The target is a type II toxin-antitoxin system HigB family toxin from Bradyrhizobium sp.

Target sequence: MVVIGTDIVERFFAERAGHRGIDAARAQYRAWLAIAEASEWRTPQDVKRSHPKASILKGGRVVFNIKANDYRLIALVQYRDGVLMIRFFGDHDDYDKVDAETV

Starting nanobody, numbered sequentially along the chain rather than by an antibody scheme: EVQLVESGGGLVQPGGSLRLSCAASGRTDGIEFMGWFRQAPGQEREFVALIYWDSGSTDYSDSAKGRFTISRDNAKNTVYLQMNSLKPEDTGVYFCAALVEDEDDTLYWGQGTQVTVSS

Nothing here was measured: every structure and every outcome is a computed prediction.

The first round made D105L/L107E in the binder's CDR3, and the predicted grip became far looser than that of the starting design, which remained the reference. Asp105 had formed a salt bridge with the target's Arg61, rested against Leu76 and made a backbone hydrogen bond to Gln78, while Leu107 lay on the target's Gln78 and Val83. The variant could not be placed reliably. Losing a charge pair while putting a new charge beside a valine may have been too costly.

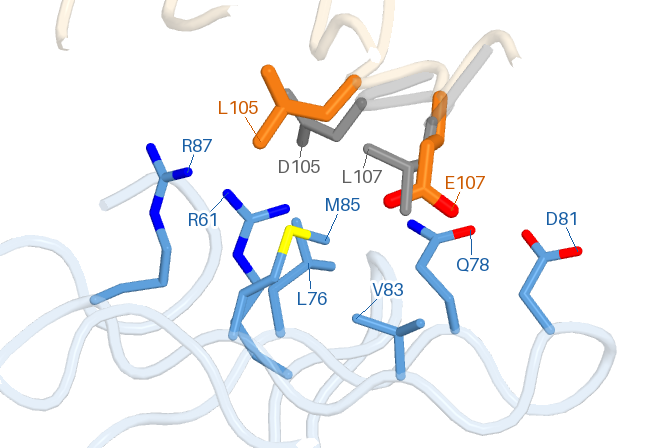
D105L/L107E laid onto the earlier pose near the target's Arg61, Leu76, Gln78 and Val83, with old side chains gray, new ones orange and target residues blue. Each close-up shows one of several predicted models, with close polar atoms joined by dashes; the text counts only contacts that most of the models share.

For F33W/S57R, predicted affinity improved. In CDR1, Trp33 covered the target's Ile4 and Met85 as Phe33 had, and its larger ring plausibly buried more of these nonpolar strand residues. In CDR2, Ser57 had made no lasting contact, and Arg57 sat near the target's Arg11, a like charge that does not explain a gain. The binder's Leu107 also reached the target's Asp81, while Leu50 drew back from Ile4. Neither substitution could be credited alone, and both entered the reference.

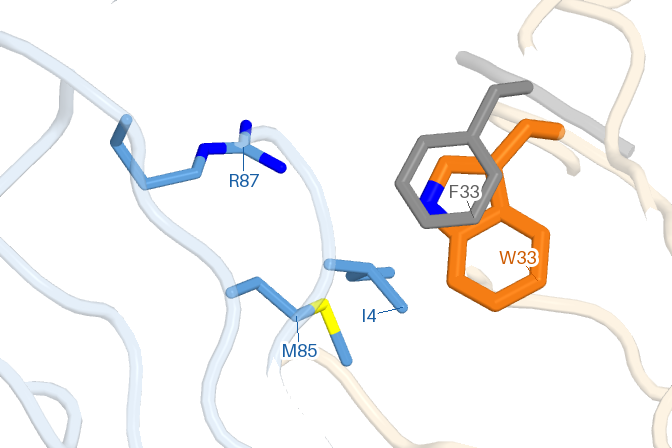
F33W beside the target's Ile4, Met85 and Arg87.

The binding prediction for D105Y/L107Y was a large loss, with no dependable pose. Tyrosine could not reproduce the salt bridge from Asp105 to the target's Arg61, and its ring may have fitted poorly where Leu107 nestled among the target's Gln78, Asp81, Val83 and Met85.

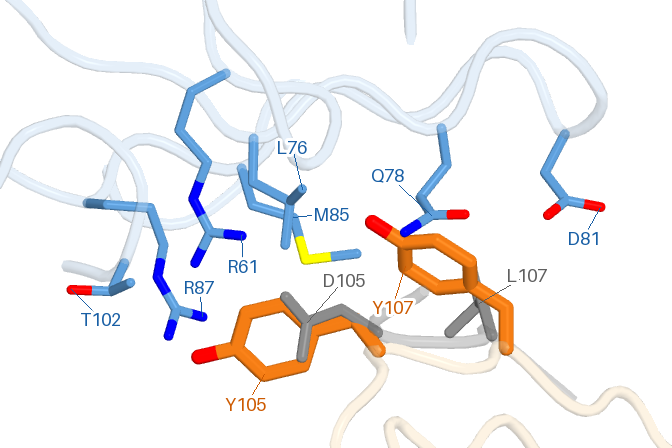
D105Y/L107Y laid onto the earlier pose near the target's Arg61, Leu76, Gln78 and Asp81.

When D59R/L99F was introduced, predicted binding was greatly weakened. In CDR2, Asp59 had lain against the target's Asp7 despite their like charges, and Arg59 hydrogen-bonded to the target's Thr6 instead. In CDR3, Phe99 kept leucine's contacts with the target's Leu76 and Met85. The binder's Glu101 gained a salt bridge to Arg87, but its framework Phe47 lost Ile4. That lost nonpolar contact may have mattered more than relieving the apparent repulsion.

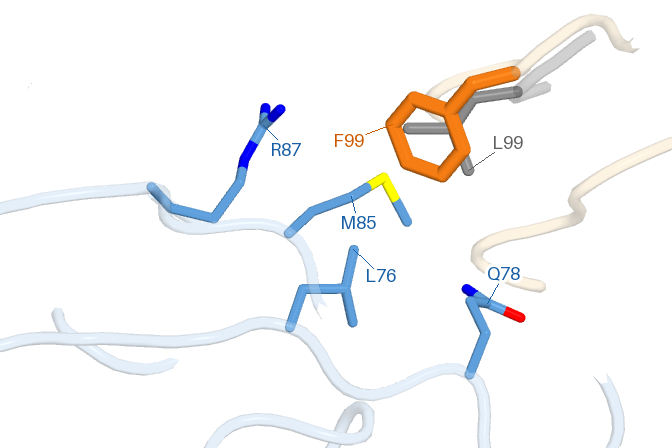
L99F beside the target's Leu76, Gln78, Met85 and Arg87.

The L99I/L107Y variant was predicted to be a much weaker binder than the reference and had no trustworthy pose. Isoleucine branches closer to the backbone than leucine, which could have disturbed the fit on the target's Leu76 and Met85. However, Tyr107 had already featured in one large loss and was just as suspect.

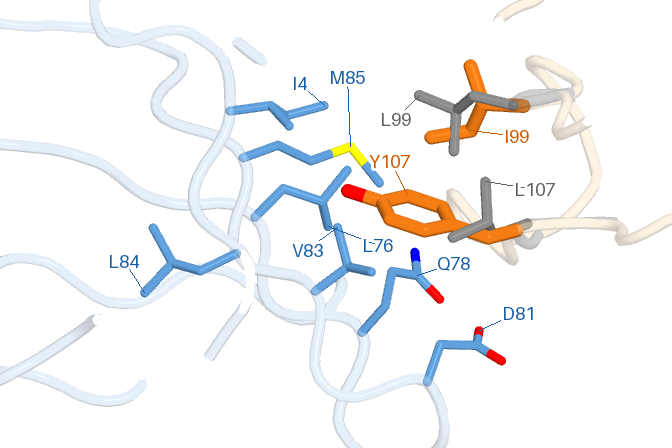
L99I/L107Y laid onto the earlier pose near the target's Leu76, Gln78, Val83 and Met85.

Once E32L/D104S was made, the modelled hold on the target was far looser, and the binder's position became uncertain. Glu32 in CDR1 had formed a salt bridge with the target's Arg87, which leucine cannot do. Asp104 in CDR3 had only grazed the target's Gln78, so the missing bridge seemed the likelier cause.

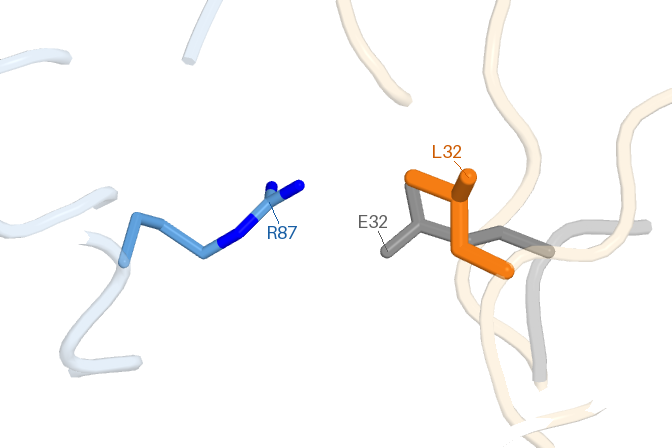
E32L beside the target's Arg87.

With D59H/L107N, predicted affinity was badly compromised, and no clear pose emerged. Histidine replaced the acid beside the target's Asp7, while asparagine put a polar amide where leucine had met Val83 and Met85. An amide suits those greasy side chains poorly, though either substitution could have contributed.

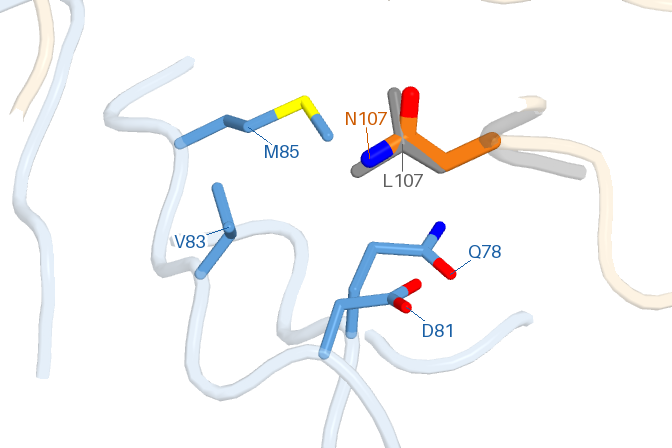
L107N laid onto the earlier pose near the target's Gln78, Asp81, Val83 and Met85.

The computed call for R57N/L99F was a loss. Phe99 again held the target's Leu76 and Met85, while Asn57 made no persistent contact where arginine had approached the target's Arg11. Removing that like charge brought no net benefit, hinting that Arg57 offered something these contacts did not reveal.

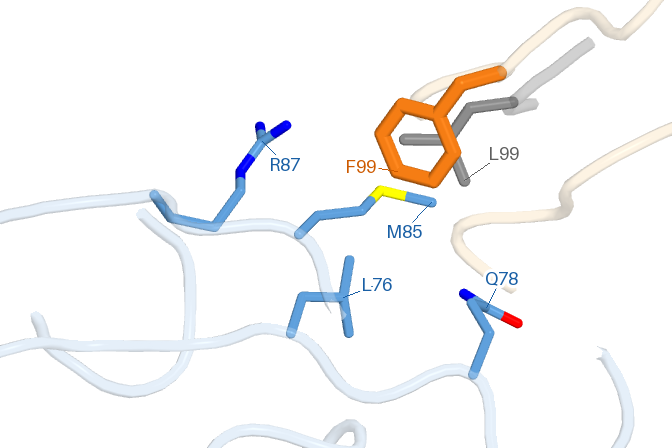
L99F near the target's Leu76 and Met85, with Gln78 and Arg87 also drawn.

Introducing D59S/L107R weakened predicted binding sharply and left the pose unresolved. Serine shortened the side chain that had touched the target's Asp7. Arg107 might in principle have paired with the target's Asp81, but it also brought a charge to Val83 and Met85, where leucine had supplied a compact nonpolar surface.

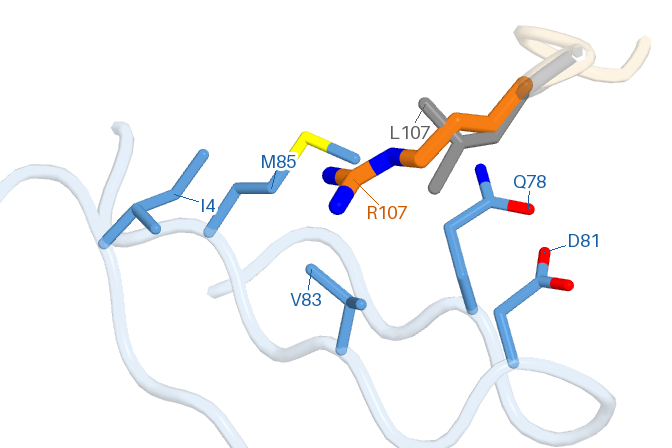
L107R laid onto the earlier pose near the target's Gln78, Asp81, Val83 and Met85.

Built from the same reference, W33Y/D105V came out far weaker in the prediction, without a credible placement. Tyrosine offered a smaller ring than tryptophan to the target's Ile4 and Met85, and valine offered no polar group to Arg61. Either change could have loosened the interface.

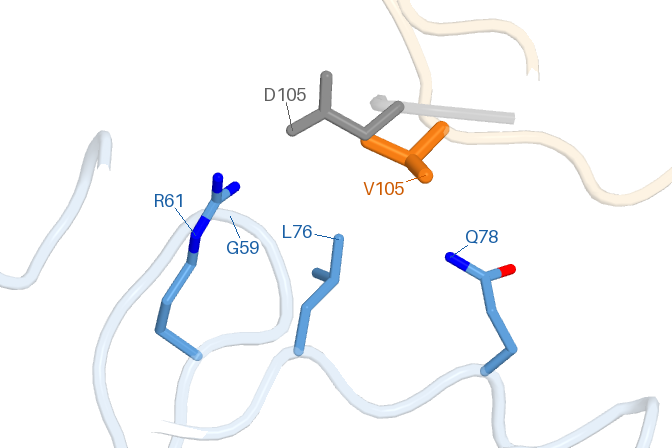
D105V beside the target's Gly59, Arg61, Leu76 and Gln78.

With L50Y/D104T in place, the binder was expected to grip about as tightly as the reference. In CDR2, Tyr50 settled against the target's Ile4, which Leu50 had only brushed, while Thr104 gave up the faint contact with the target's Gln78. The extra packing brought no clear net gain, and neither substitution was kept.

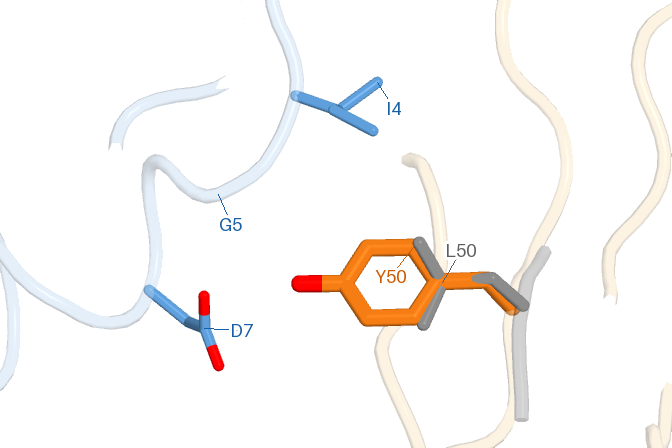
L50Y beside the target's Ile4, Gly5 and Asp7.

Predicted affinity for L50P/D105M fell steeply, and no convincing complex formed in the model. Leu50 had hardly touched the target's Ile4, but proline removes a backbone hydrogen-bond donor and may have distorted the binder's own strand. Methionine, meanwhile, could not replace the salt bridge from Asp105 to the target's Arg61.

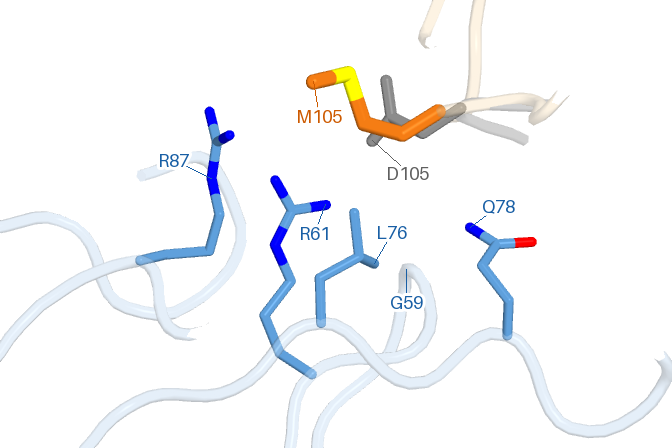
D105M beside the target's Gly59, Arg61, Leu76 and Gln78.

For E32Y/L99F, the binding prediction was a loss. Tyr32 only skimmed the target's Arg87, with which glutamate had formed a salt bridge, and Phe99 retained Leu76 and Met85. The binder's Glu101 took up a bridge to Arg87, perhaps softening the loss without cancelling it.

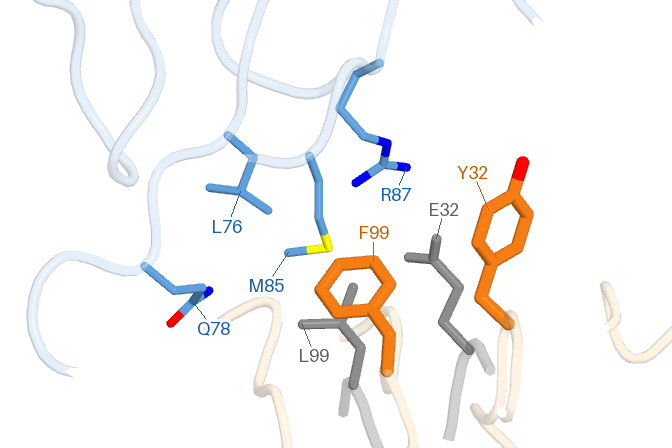
E32Y/L99F beside the target's Leu76, Met85 and Arg87.

When E32G/L50F went into the reference, modelled binding was severely weakened and the pose became unreliable. Glycine removed the side chain that paired with the target's Arg87. Since position 50, near the target's Ile4, had already accepted tyrosine's similar ring, suspicion fell mainly on Gly32.

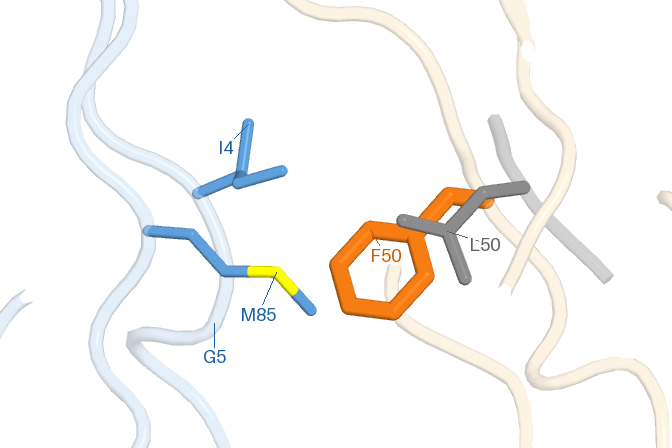
L50F beside the target's Ile4, Gly5 and Met85.

The E32I/L99W variant was computed to be much the weaker binder, with no well-defined position on the target. Isoleucine again gave up the salt bridge to the target's Arg87, and tryptophan may have been too bulky for leucine's place on Leu76 and Met85.

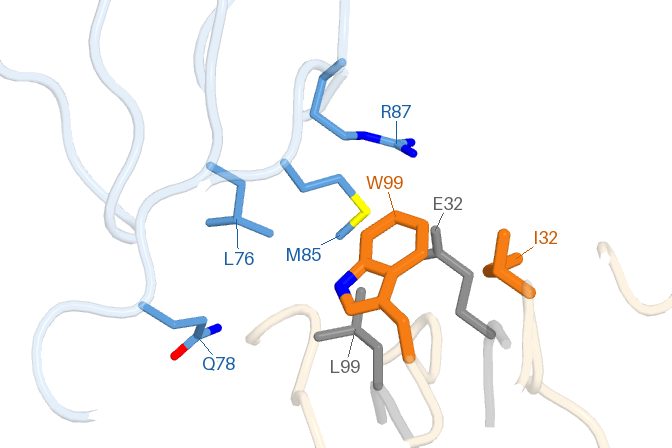
E32I/L99W beside the target's Leu76, Gln78, Met85 and Arg87.

Once E101L/D105N was made in CDR3, the binder was predicted to grip more tightly than the reference. Asn105 gave up the salt bridge to the target's Arg61 but hydrogen-bonded to the backbone of Gly59 in a target loop, keeping both the Leu76 contact and the backbone bond to Gln78. Leu101 lightly touched the target's Arg61, Leu76 and Arg87, where Glu101 had made no stable contact.

The Arg61 bridge was therefore dispensable in this combination. Asparagine keeps aspartate's size and can donate hydrogen bonds, suggesting that position 105 needed a small polar group more than a charge. The two substitutions were not tested apart, and both were carried into the new reference.

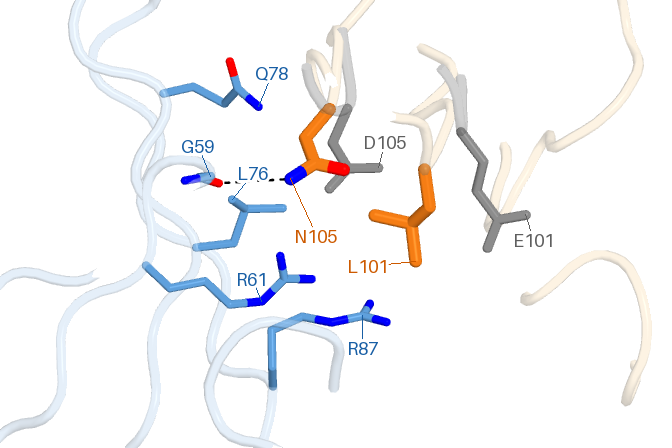
E101L/D105N beside the target's Gly59, Arg61, Leu76, Gln78 and Arg87.

With N105W/L107T, expected affinity was heavily compromised, and the binder could not be placed with confidence. Tryptophan replaced the compact amide that had reached the target's Gly59, and threonine was shorter and more polar than the leucine on Gln78, Asp81 and Val83. Both plausibly spoiled a close fit.

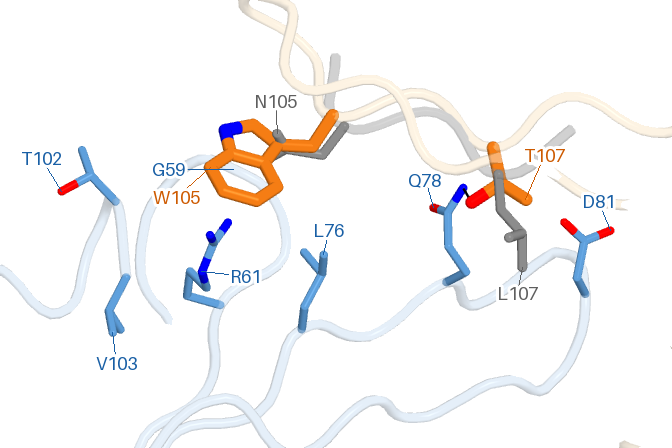
N105W/L107T laid onto the earlier pose near the target's Gly59, Leu76, Gln78 and Asp81.

The predicted call for G30S/L99F was essentially no change, so the reference stood. Position 30 in CDR1 had no consistent target contact as either glycine or serine, and Phe99 met the target's Leu76 and Met85 as leucine did. Phenylalanine thus looked tolerable, suggesting that its earlier losses owed more to the accompanying substitutions, although the reference had changed since.

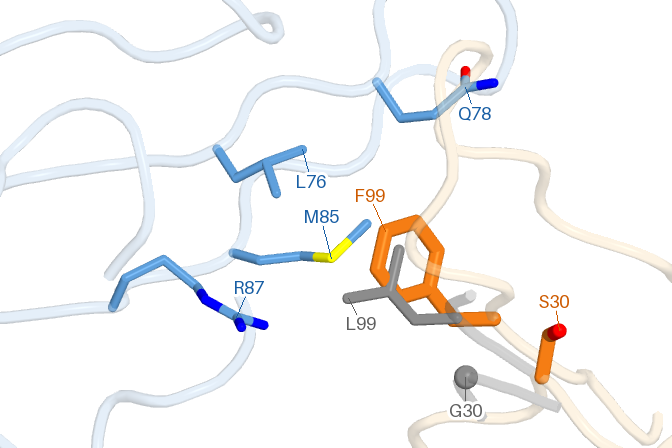
G30S/L99F with the target's Leu76, Gln78, Met85 and Arg87.

The best design overall carried F33W/S57R/E101L/D105N and was predicted to bind far better than the start. In its confidently modelled interface, the binder's Arg57 also formed a salt bridge with Asp7 on a target helix, a possible reason for its apparent value.

Final sequence: EVQLVESGGGLVQPGGSLRLSCAASGRTDGIEWMGWFRQAPGQEREFVALIYWDSGRTDYSDSAKGRFTISRDNAKNTVYLQMNSLKPEDTGVYFCAALVLDEDNTLYWGQGTQVTVSS

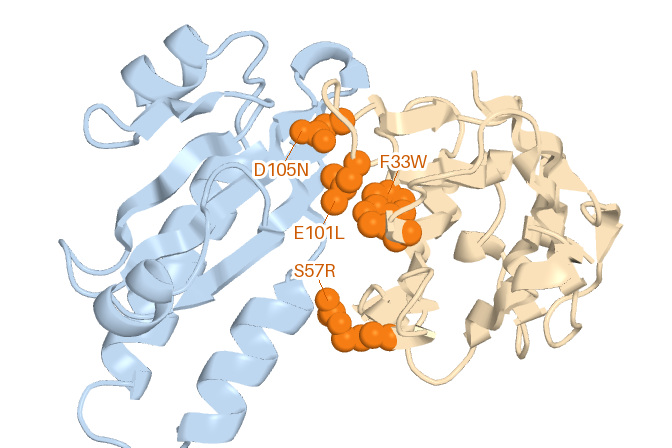
The whole final complex, with the target pale blue, the binder pale orange and side chains that differ from the start as orange spheres.

Against this target, the predictions favored nonpolar cover for the exposed strands. The binder's Trp33 lay on Ile4 and Met85, Leu99 on Leu76 and Met85, and Leu107 on Gln78, Asp81 and Val83. The untested framework residues Phe37, Phe47 and Trp109 extended that cover over the target's Val2, Ile4 and Val83, with Trp109 also hydrogen-bonding to Asp81. Around this core, the models favored glutamate at binder position 32 for Arg87, arginine at 57 near Asp7, and a small polar residue at 105, best as asparagine alongside Leu101.

The predictions argued against replacing the binder's Leu107 with charged, polar or aromatic residues, putting hydrophobic or bulky residues at 105, and removing Glu32. Every variant that replaced Asp59 also fared far worse, despite its like-charged neighbor on the target. Aromatic rings could be accommodated as Tyr50 or Phe99, without clear benefit. Because all substitutions came in pairs, these preferences remain inferences, firmest where the same position gave the same result with different partners.